User: The target is a DJ-1/PfpI domain-containing protein from Bacillus: MKKILLFVYPTFAEFEITVATALLKKKYEIITAGLTKEMIISETGLQVQPHIELSEVRVEEYEGIIIPGGDEIHMKEAKPLFQLFVNFLSKEN

The starting nanobody, numbered sequentially, is: QVQLQESGGGLVQSGGSLRLSCAASRNGVNIVATGWYRQAPGNQRELVASIYDGGETHYVDSVKGRFTISRDIAENTVYLQMNSLNPEDTAVYYCKGLARRGSLFRKYWGKGTQVTVSS

Structure prediction before any mutation:
């Protein structure tokens, strides 16, 4: 089954992704990743345990990535996420 | 379904120029990163240039100074300006994009456009 990566980070806006994840789950396995595997608290207080760390991601396994919030101004650790985008683009798959 | 569409390929004499374009086939899709690849007969696809939403660009050594990748944000289109072409640039050129729709970013390939440089 093809996979979609869901990136989670402290205070992420879960409401922006709920319909999308519900629809994608029908065709994709959704794997959550954080910068670490530590528990993340969403904007509304949901407790989310990532499946994997971002460093464990093999981009060729994923069709895409969901990034809640959508505004890079809100993400201080944008450098690791930018590198993930570079990897998504630079791999032949 | 989203499809990337390349255009601007063709036959050109050595030393000539071509401008390739890469655009999404459907409205409502924002391309946030684009790579141009090329594939000559018998070779693997190779990345030749890339551009990211922040404006960063990258080029392989064989095209530096001759090729320029750029983006028109309003038209959601990425261009590859190819100057001083030589026969070694002959290939099918593909764009690969990371496209955003809402919170979802997905990777897409174009179908390719032929560039042929005659001596």

All structures and outcomes here are computational predictions and have not been measured experimentally.

Would editing the nanobody's Thr34 to Met and Leu104 to Ala make it better?

Advisor: Probably not; it looks far worse, with no reliable binding pose. In CDR1, Thr34 only grazes the target's Leu89, while Leu104 in CDR3 rests against its Ile4 and Leu24. Alanine may be too short for that hydrophobic patch, though either edit could be responsible.

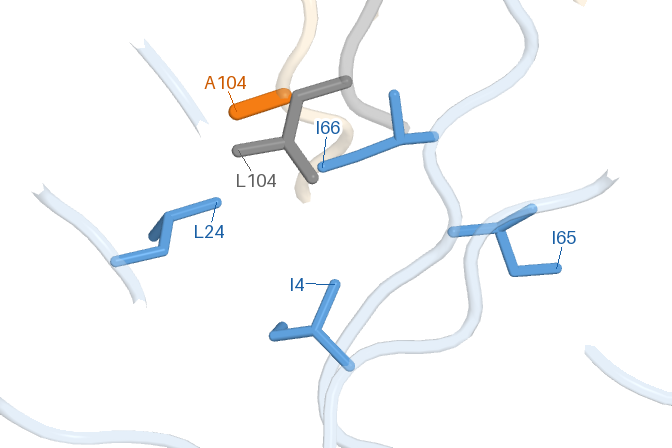
Leu104 to Ala, with the old side chain gray, the new one orange and the target's Ile4 and Leu24 blue. Only one of the repeated predictions is pictured each time, with dashes for its possible hydrogen bonds; the description keeps to bonds found in a majority of the models.

User: Is Ser50 to Leu with Phe105 to Gly likely to gain or lose affinity?

Advisor: Likely to lose a great deal; the modeled complex becomes uncertain. Ser50 in CDR2 hardly meets the target, but Phe105 in CDR3 pairs backbones with the target's Ile65 and lies against Ile65, Ile67 and Phe85. Glycine removes the ring and adds flexibility, plausibly undoing both interactions.

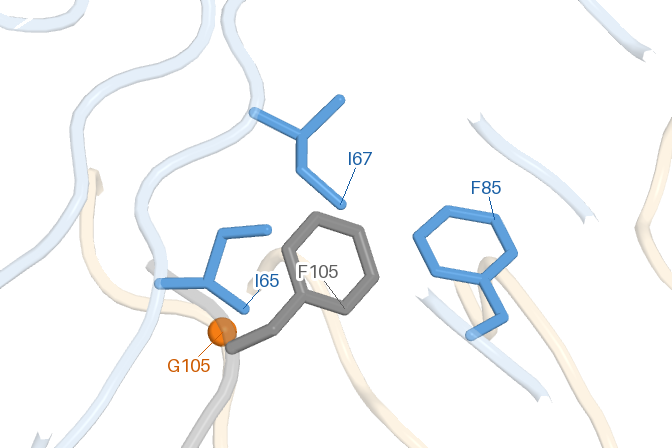
Phe105 to Gly beside the target's Ile65, Ile67 and Phe85.

User: Does Leu98 to Lys with Arg106 to Tyr strengthen or weaken the complex?

Advisor: It is predicted to weaken it severely, leaving no dependable pose. Within CDR3, Leu98 contacts the target's Phe85 and Arg106 hydrogen-bonds to its Tyr28. Placing a charge against a hydrophobic surface may be costly, as may losing that bond.

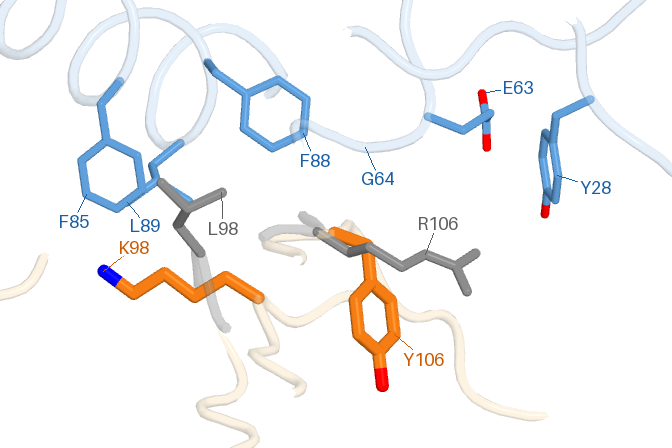
Leu98 to Lys and Arg106 to Tyr near the target's Tyr28 and Phe85.

User: Would Lys96 to Asn and Arg100 to Phe help?

Advisor: Probably not; the variant looks much worse and cannot be placed confidently. Lys96, at the base of CDR3, donates hydrogen bonds to the target's backbone at Phe88, Lys91 and Asn93, around a helix end. Short, neutral asparagine probably cannot replace it. Arg100 only skims the target's Gly70, but its edit may contribute.

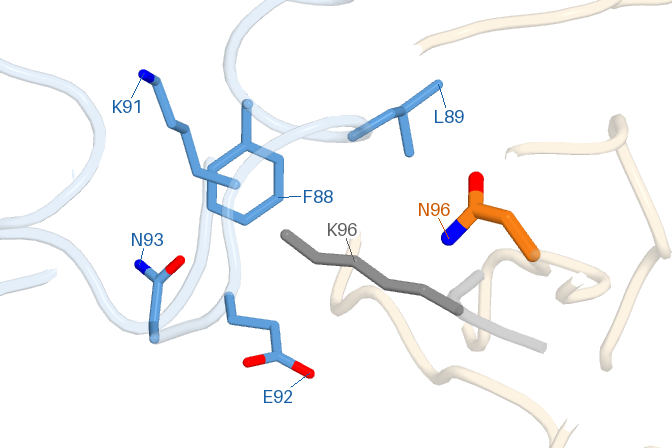
Lys96 to Asn beside the target's Phe88, Lys91 and Asn93.

User: Assess the likely affinity with Tyr52 to Phe and Leu104 to Ile.

Advisor: Likely to fall steeply, with no convincing pose. Tyr52 in CDR2 covers the target's Phe82, Val86 and Leu89, and Leu104 meets its Ile4 and Leu24. Both replacements stay hydrophobic, so these contacts don't explain such a large loss.

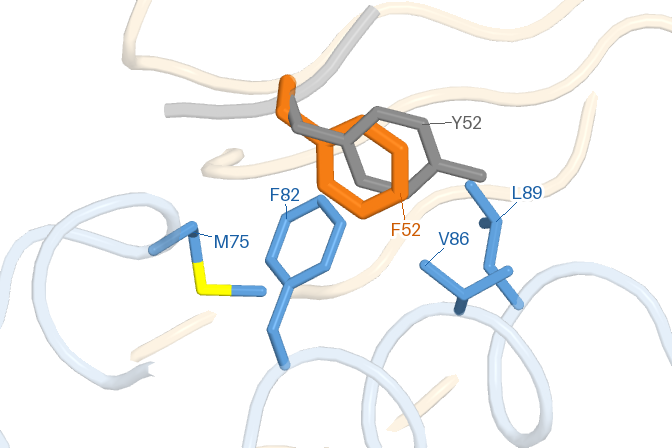
Tyr52 to Phe near the target's Phe82, Val86 and Leu89.

User: Does Thr34 to Ile strengthen or weaken the complex?

Advisor: Neither, by prediction, so the starting design remains the template. Isoleucine brushes the target's Leu89 just as threonine does, apparently too lightly for extra hydrophobicity to matter.

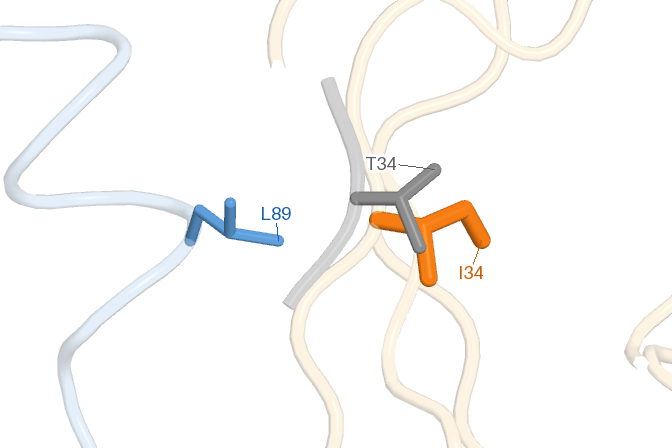
Thr34 to Ile beside the target's Leu89.

User: Would Leu98 to Ile make the binder better?

Advisor: Probably, yes, and this becomes the template. Leucine contacts the target's Phe85, whereas isoleucine also reaches Phe88 and Leu89. Branching closer to the backbone seems to suit this hydrophobic helix face.

Elsewhere, the nanobody's Val32 and Arg45 pick up the target's Phe85 and Glu92. That comes despite Leu104 leaving Ile4, Phe105 losing its packing against Ile65, and Lys107 losing a hydrogen bond to Val59.

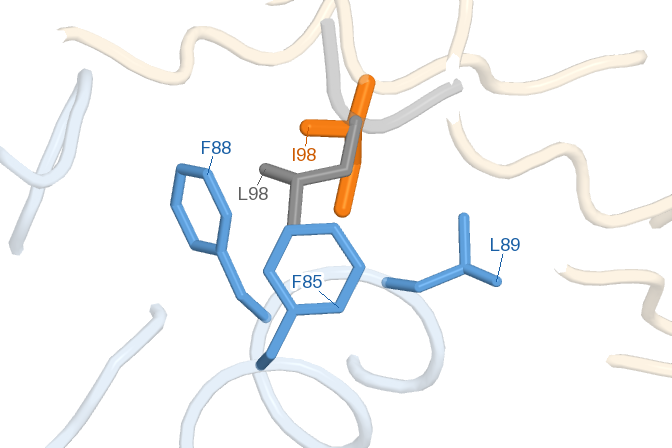
Leu98 to Ile beside the target's Phe85, Phe88 and Leu89.

User: Is Tyr52 to Phe with Ser103 to Ala likely to gain or lose affinity?

Advisor: Likely neither, and the template stays. Phenylalanine keeps tyrosine's contacts, now with the target's Phe85, Val86 and Leu89. In CDR3, alanine keeps serine's backbone hydrogen bond to the target's Ile67. Neither hydroxyl appears necessary here.

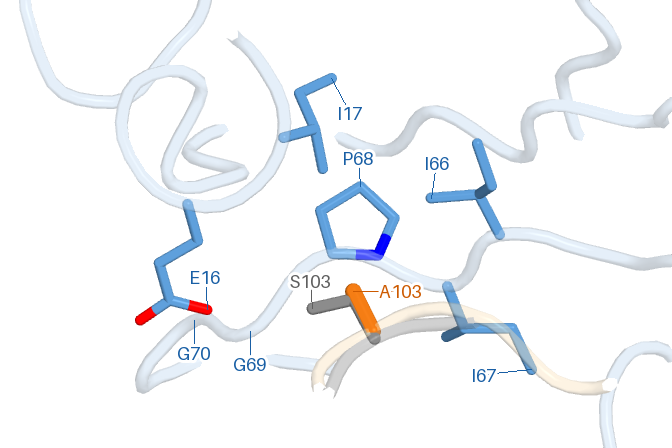
Ser103 to Ala near the target's Ile66 and Ile67.

User: Does Leu104 to Ile alone strengthen or weaken the complex?

Advisor: The prediction is that it weakens it, so the edit is set aside. Leucine contacts the target's Leu24, while isoleucine shifts to Ala20 and Ile66. With this template's neighboring residues, that may be a poorer fit.

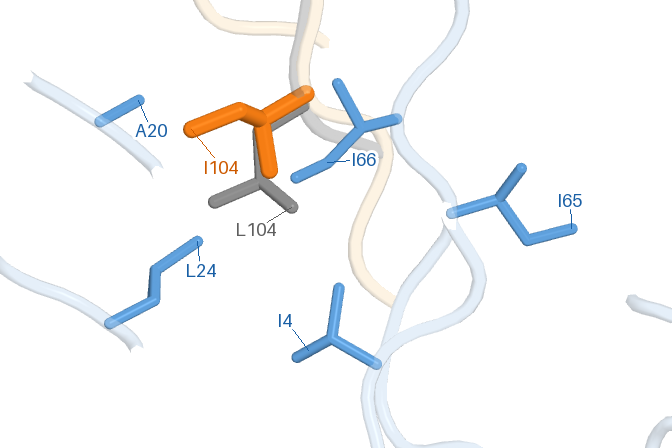
Leu104 to Ile among the target's Ala20, Leu24 and Ile66.

User: Would combining Ala33 to Gly, Gly54 to Asn, Leu104 to Ile and Lys107 to Arg make it better?

Advisor: Probably, yes; all four enter the template. In CDR2, Asn54 reaches the target's Phe82, which glycine does not, and the nanobody's Tyr52 and Glu56 join it. In CDR3, Arg107 keeps lysine's packing against the target's Phe88 and Asn93 and its hydrogen bond to the Tyr62 backbone, but drops the one to Asn93.

Gly33 in CDR1 gives up most of alanine's contact with the target's Phe85 and Leu89, and Ile104 trades Leu24 for Ile66. The nanobody's Tyr37 and Lys96 each lose a hydrogen bond, and Arg45 loses its contact. Better coverage of Phe82 may outweigh these losses, but no single edit can be credited.

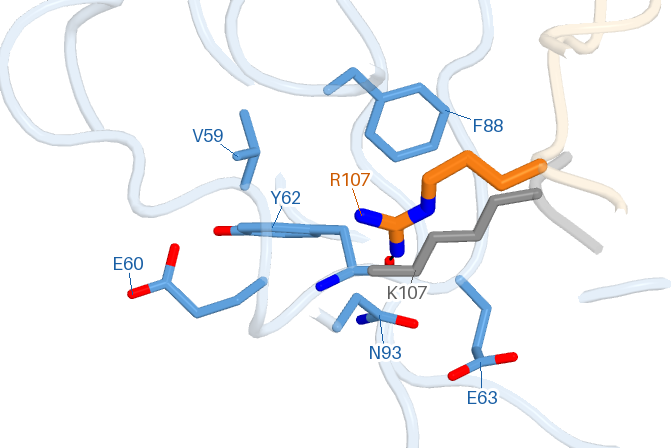
Lys107 to Arg near the target's Tyr62, Phe88 and Asn93.

User: Assess the likely affinity with Ser50 to Gly, Tyr52 to Val, Ser103 to Lys and Arg107 to Glu.

Advisor: Likely far lower, with no trustworthy pose. Ser50 contributes little contact, but Val52 removes the ring covering the target's Phe82, Val86 and Leu89. Lys103 adds bulk and charge where the backbone bonds to its Ile67, and Glu107 cannot donate arginine's hydrogen bond to Tyr62. Any of these could matter.

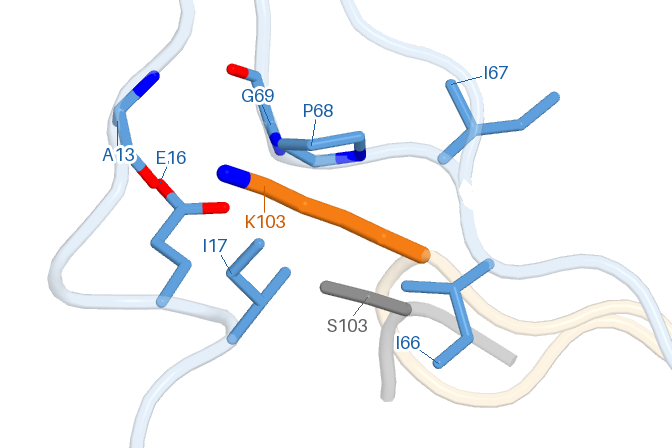
Ser103 to Lys, laid onto the template's pose, near the target's Glu16, Ile66 and Ile67.

User: Do Gly35 to Leu, Tyr52 to His, Lys96 to Arg and Ile104 to Ala strengthen or weaken the complex?

Advisor: They are expected to weaken it greatly; the pose becomes unreliable. Leu35 in CDR1 may crowd the target's Leu89, and Arg96 may not fit where lysine bonds to the Leu89 and Lys91 backbone. His52 is more polar against the helix, and Ala104 offers the target's Ile66 less surface. Their effects cannot be separated.

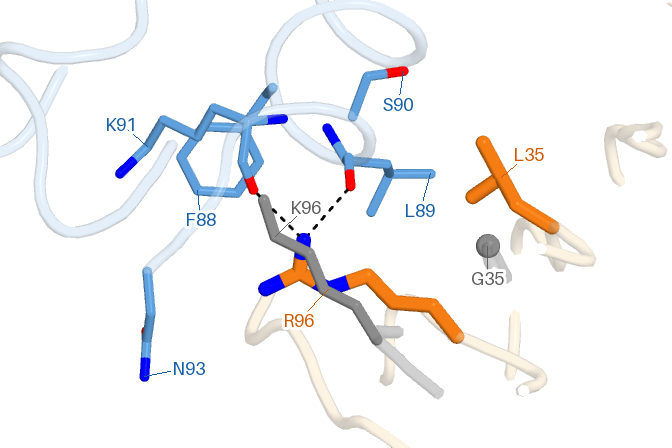
Lys96 to Arg and Gly35 to Leu near the target's Leu89 and Lys91.

User: Would Arg100 to Lys and Ser103 to Val improve the binder?

Advisor: Probably, yes, and both join the template. Position 100 makes no lasting contact either way. Val103 exchanges serine's backbone hydrogen bond to the target's Ile67 for packing against Ile66, and the neighboring Ile104 gains the target's Leu24 and Gly64. Closer hydrophobic packing is a plausible cause, though valine's effect is not isolated.

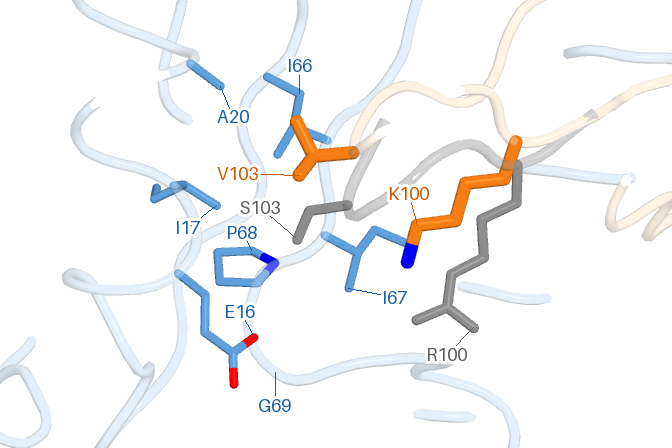
Ser103 to Val and Arg100 to Lys, with the target's Ile66 and Ile67.

User: Is Asn30 to Thr with Ala99 to Gly likely to gain or lose affinity?

Advisor: Likely to lose affinity, so neither is kept. Position 30 in CDR1 and position 99 in CDR3 stay off the target. The nanobody's Tyr37 and Ile104 even gain contacts with the target's Ser90 and Ile4, so contacts don't explain the decline. Glycine might loosen CDR3.

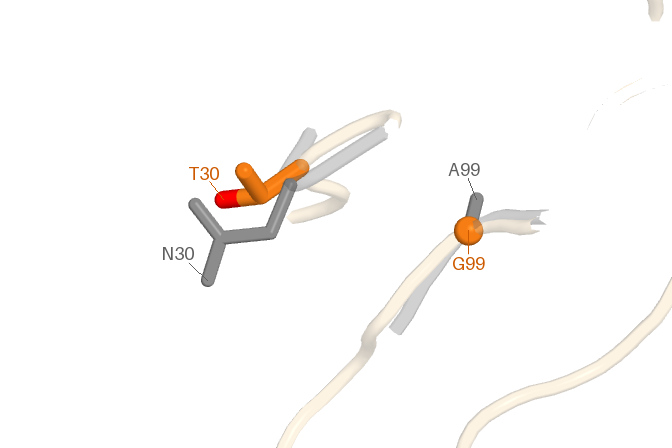
Asn30 to Thr and Ala99 to Gly, with no target residue close enough to draw.

User: Does Val29 to Phe strengthen or weaken the complex?

Advisor: Neither is predicted, and the template stands. Neither side chain at this CDR1 position engages the target, so the ring presumably has nothing to bind.

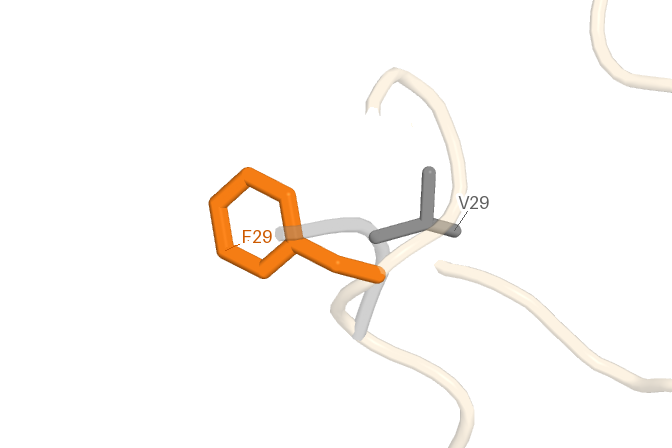
Val29 to Phe, with no target residue near enough to show.

User: Would Tyr52 to Trp, Asp53 to Leu, Arg106 to Lys and Arg107 to Gln make it better?

Advisor: Probably not; it looks far worse, with no clear pose. Asp53 lies off the target and Arg106 now only skims it. Tryptophan may be too large for tyrosine's place on the helix, while glutamine may miss Arg107's hydrogen bonds to the target's Val59 and Tyr62 backbone.

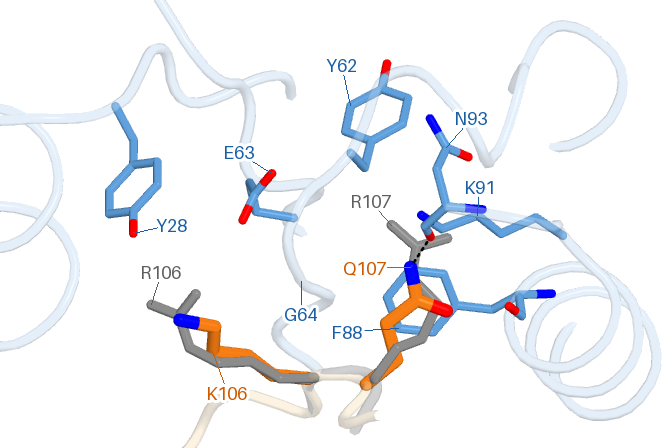
Arg107 to Gln and Arg106 to Lys near the target's Tyr28, Tyr62 and Phe88.

User: Assess the likely affinity with Phe105 to Met and Arg107 to Gly.

Advisor: Likely to drop sharply, leaving the pose undetermined. Methionine lacks the flat ring that sits against the target's Ile65, Ile67 and Phe85. Glycine removes the side chain that bonds to its Val59 and Tyr62 and lies along Phe88 and Asn93. Either loss might suffice.

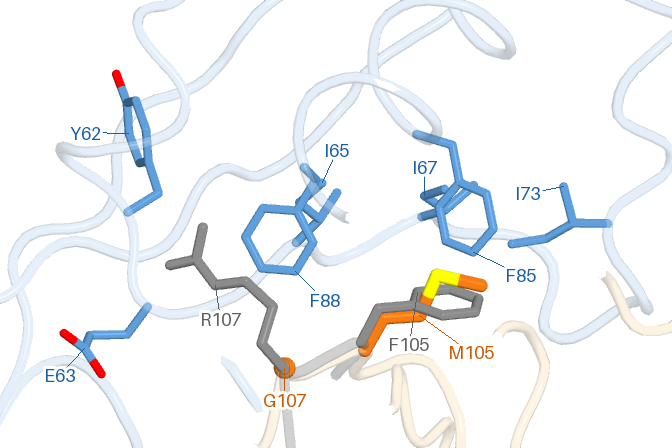
Phe105 to Met and Arg107 to Gly near the target's Ile65, Phe85 and Phe88.

User: Does Phe105 to Leu with Arg107 to Gln strengthen or weaken the complex?

Advisor: It is modeled as much weaker, again without a reliable pose. Leucine is hydrophobic but smaller than the ring, and glutamine can donate hydrogen bonds but lacks arginine's reach and charge. Size and charge may matter at these same contacts, though the edits are not separated.

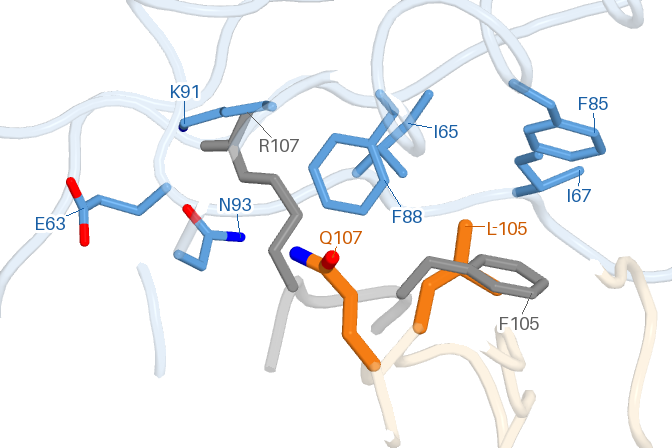
Phe105 to Leu and Arg107 to Gln near the target's Ile65, Ile67 and Phe88.

User: Which design is best overall, and what does this target want?

Advisor: The best is the current template, predicted to bind far better than the start, with a confidently modeled interface. It carries Ala33 to Gly, Gly54 to Asn, Leu98 to Ile, Arg100 to Lys, Ser103 to Val, Leu104 to Ile and Lys107 to Arg: QVQLQESGGGLVQSGGSLRLSCAASRNGVNIVGTGWYRQAPGNQRELVASIYDNGETHYVDSVKGRFTISRDIAENTVYLQMNSLNPEDTAVYYCKGIAKRGVIFRRYWGKGTQVTVSS

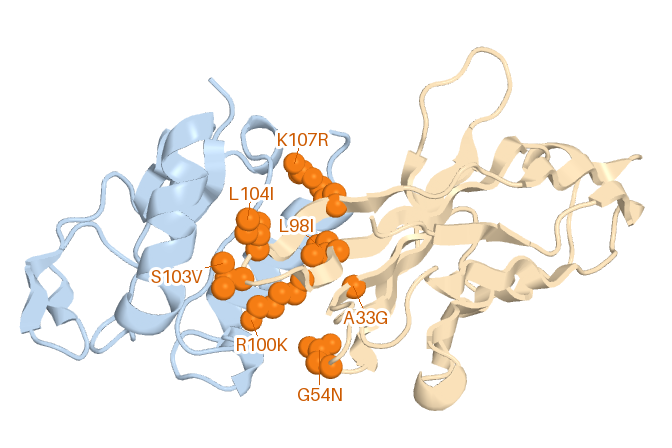
The final complex, with the target pale blue, the nanobody pale orange and changed side chains as orange spheres.

The predictions favor hydrophobic coverage of two target regions. Its helix face at Phe82, Phe85, Val86, Phe88 and Leu89 suits the nanobody's Ile98, the only edit that helps alone, and tyrosine or phenylalanine at 52, supported by Val32, Asn54 and Glu56. Its Ile65 to Ile67 stretch suits Phe105, with backbone pairing, beside Val103 and Ile104. Isoleucine at 104 is favorable only in combination.

They also favor long, positive side chains facing the target's backbone: Lys96 at Leu89 and Lys91, and arginine or lysine at 107 near Val59 and Tyr62. The nanobody's framework Tyr37 adds hydrogen bonds at the helix end.

The modeled results argue against shrinking the nanobody's 104 or 105, charging 98, replacing Lys96 or removing the positive charge at 107, though all that evidence comes from combined edits. Extra hydrophobic bulk at peripheral positions 29 and 34 brings no predicted benefit.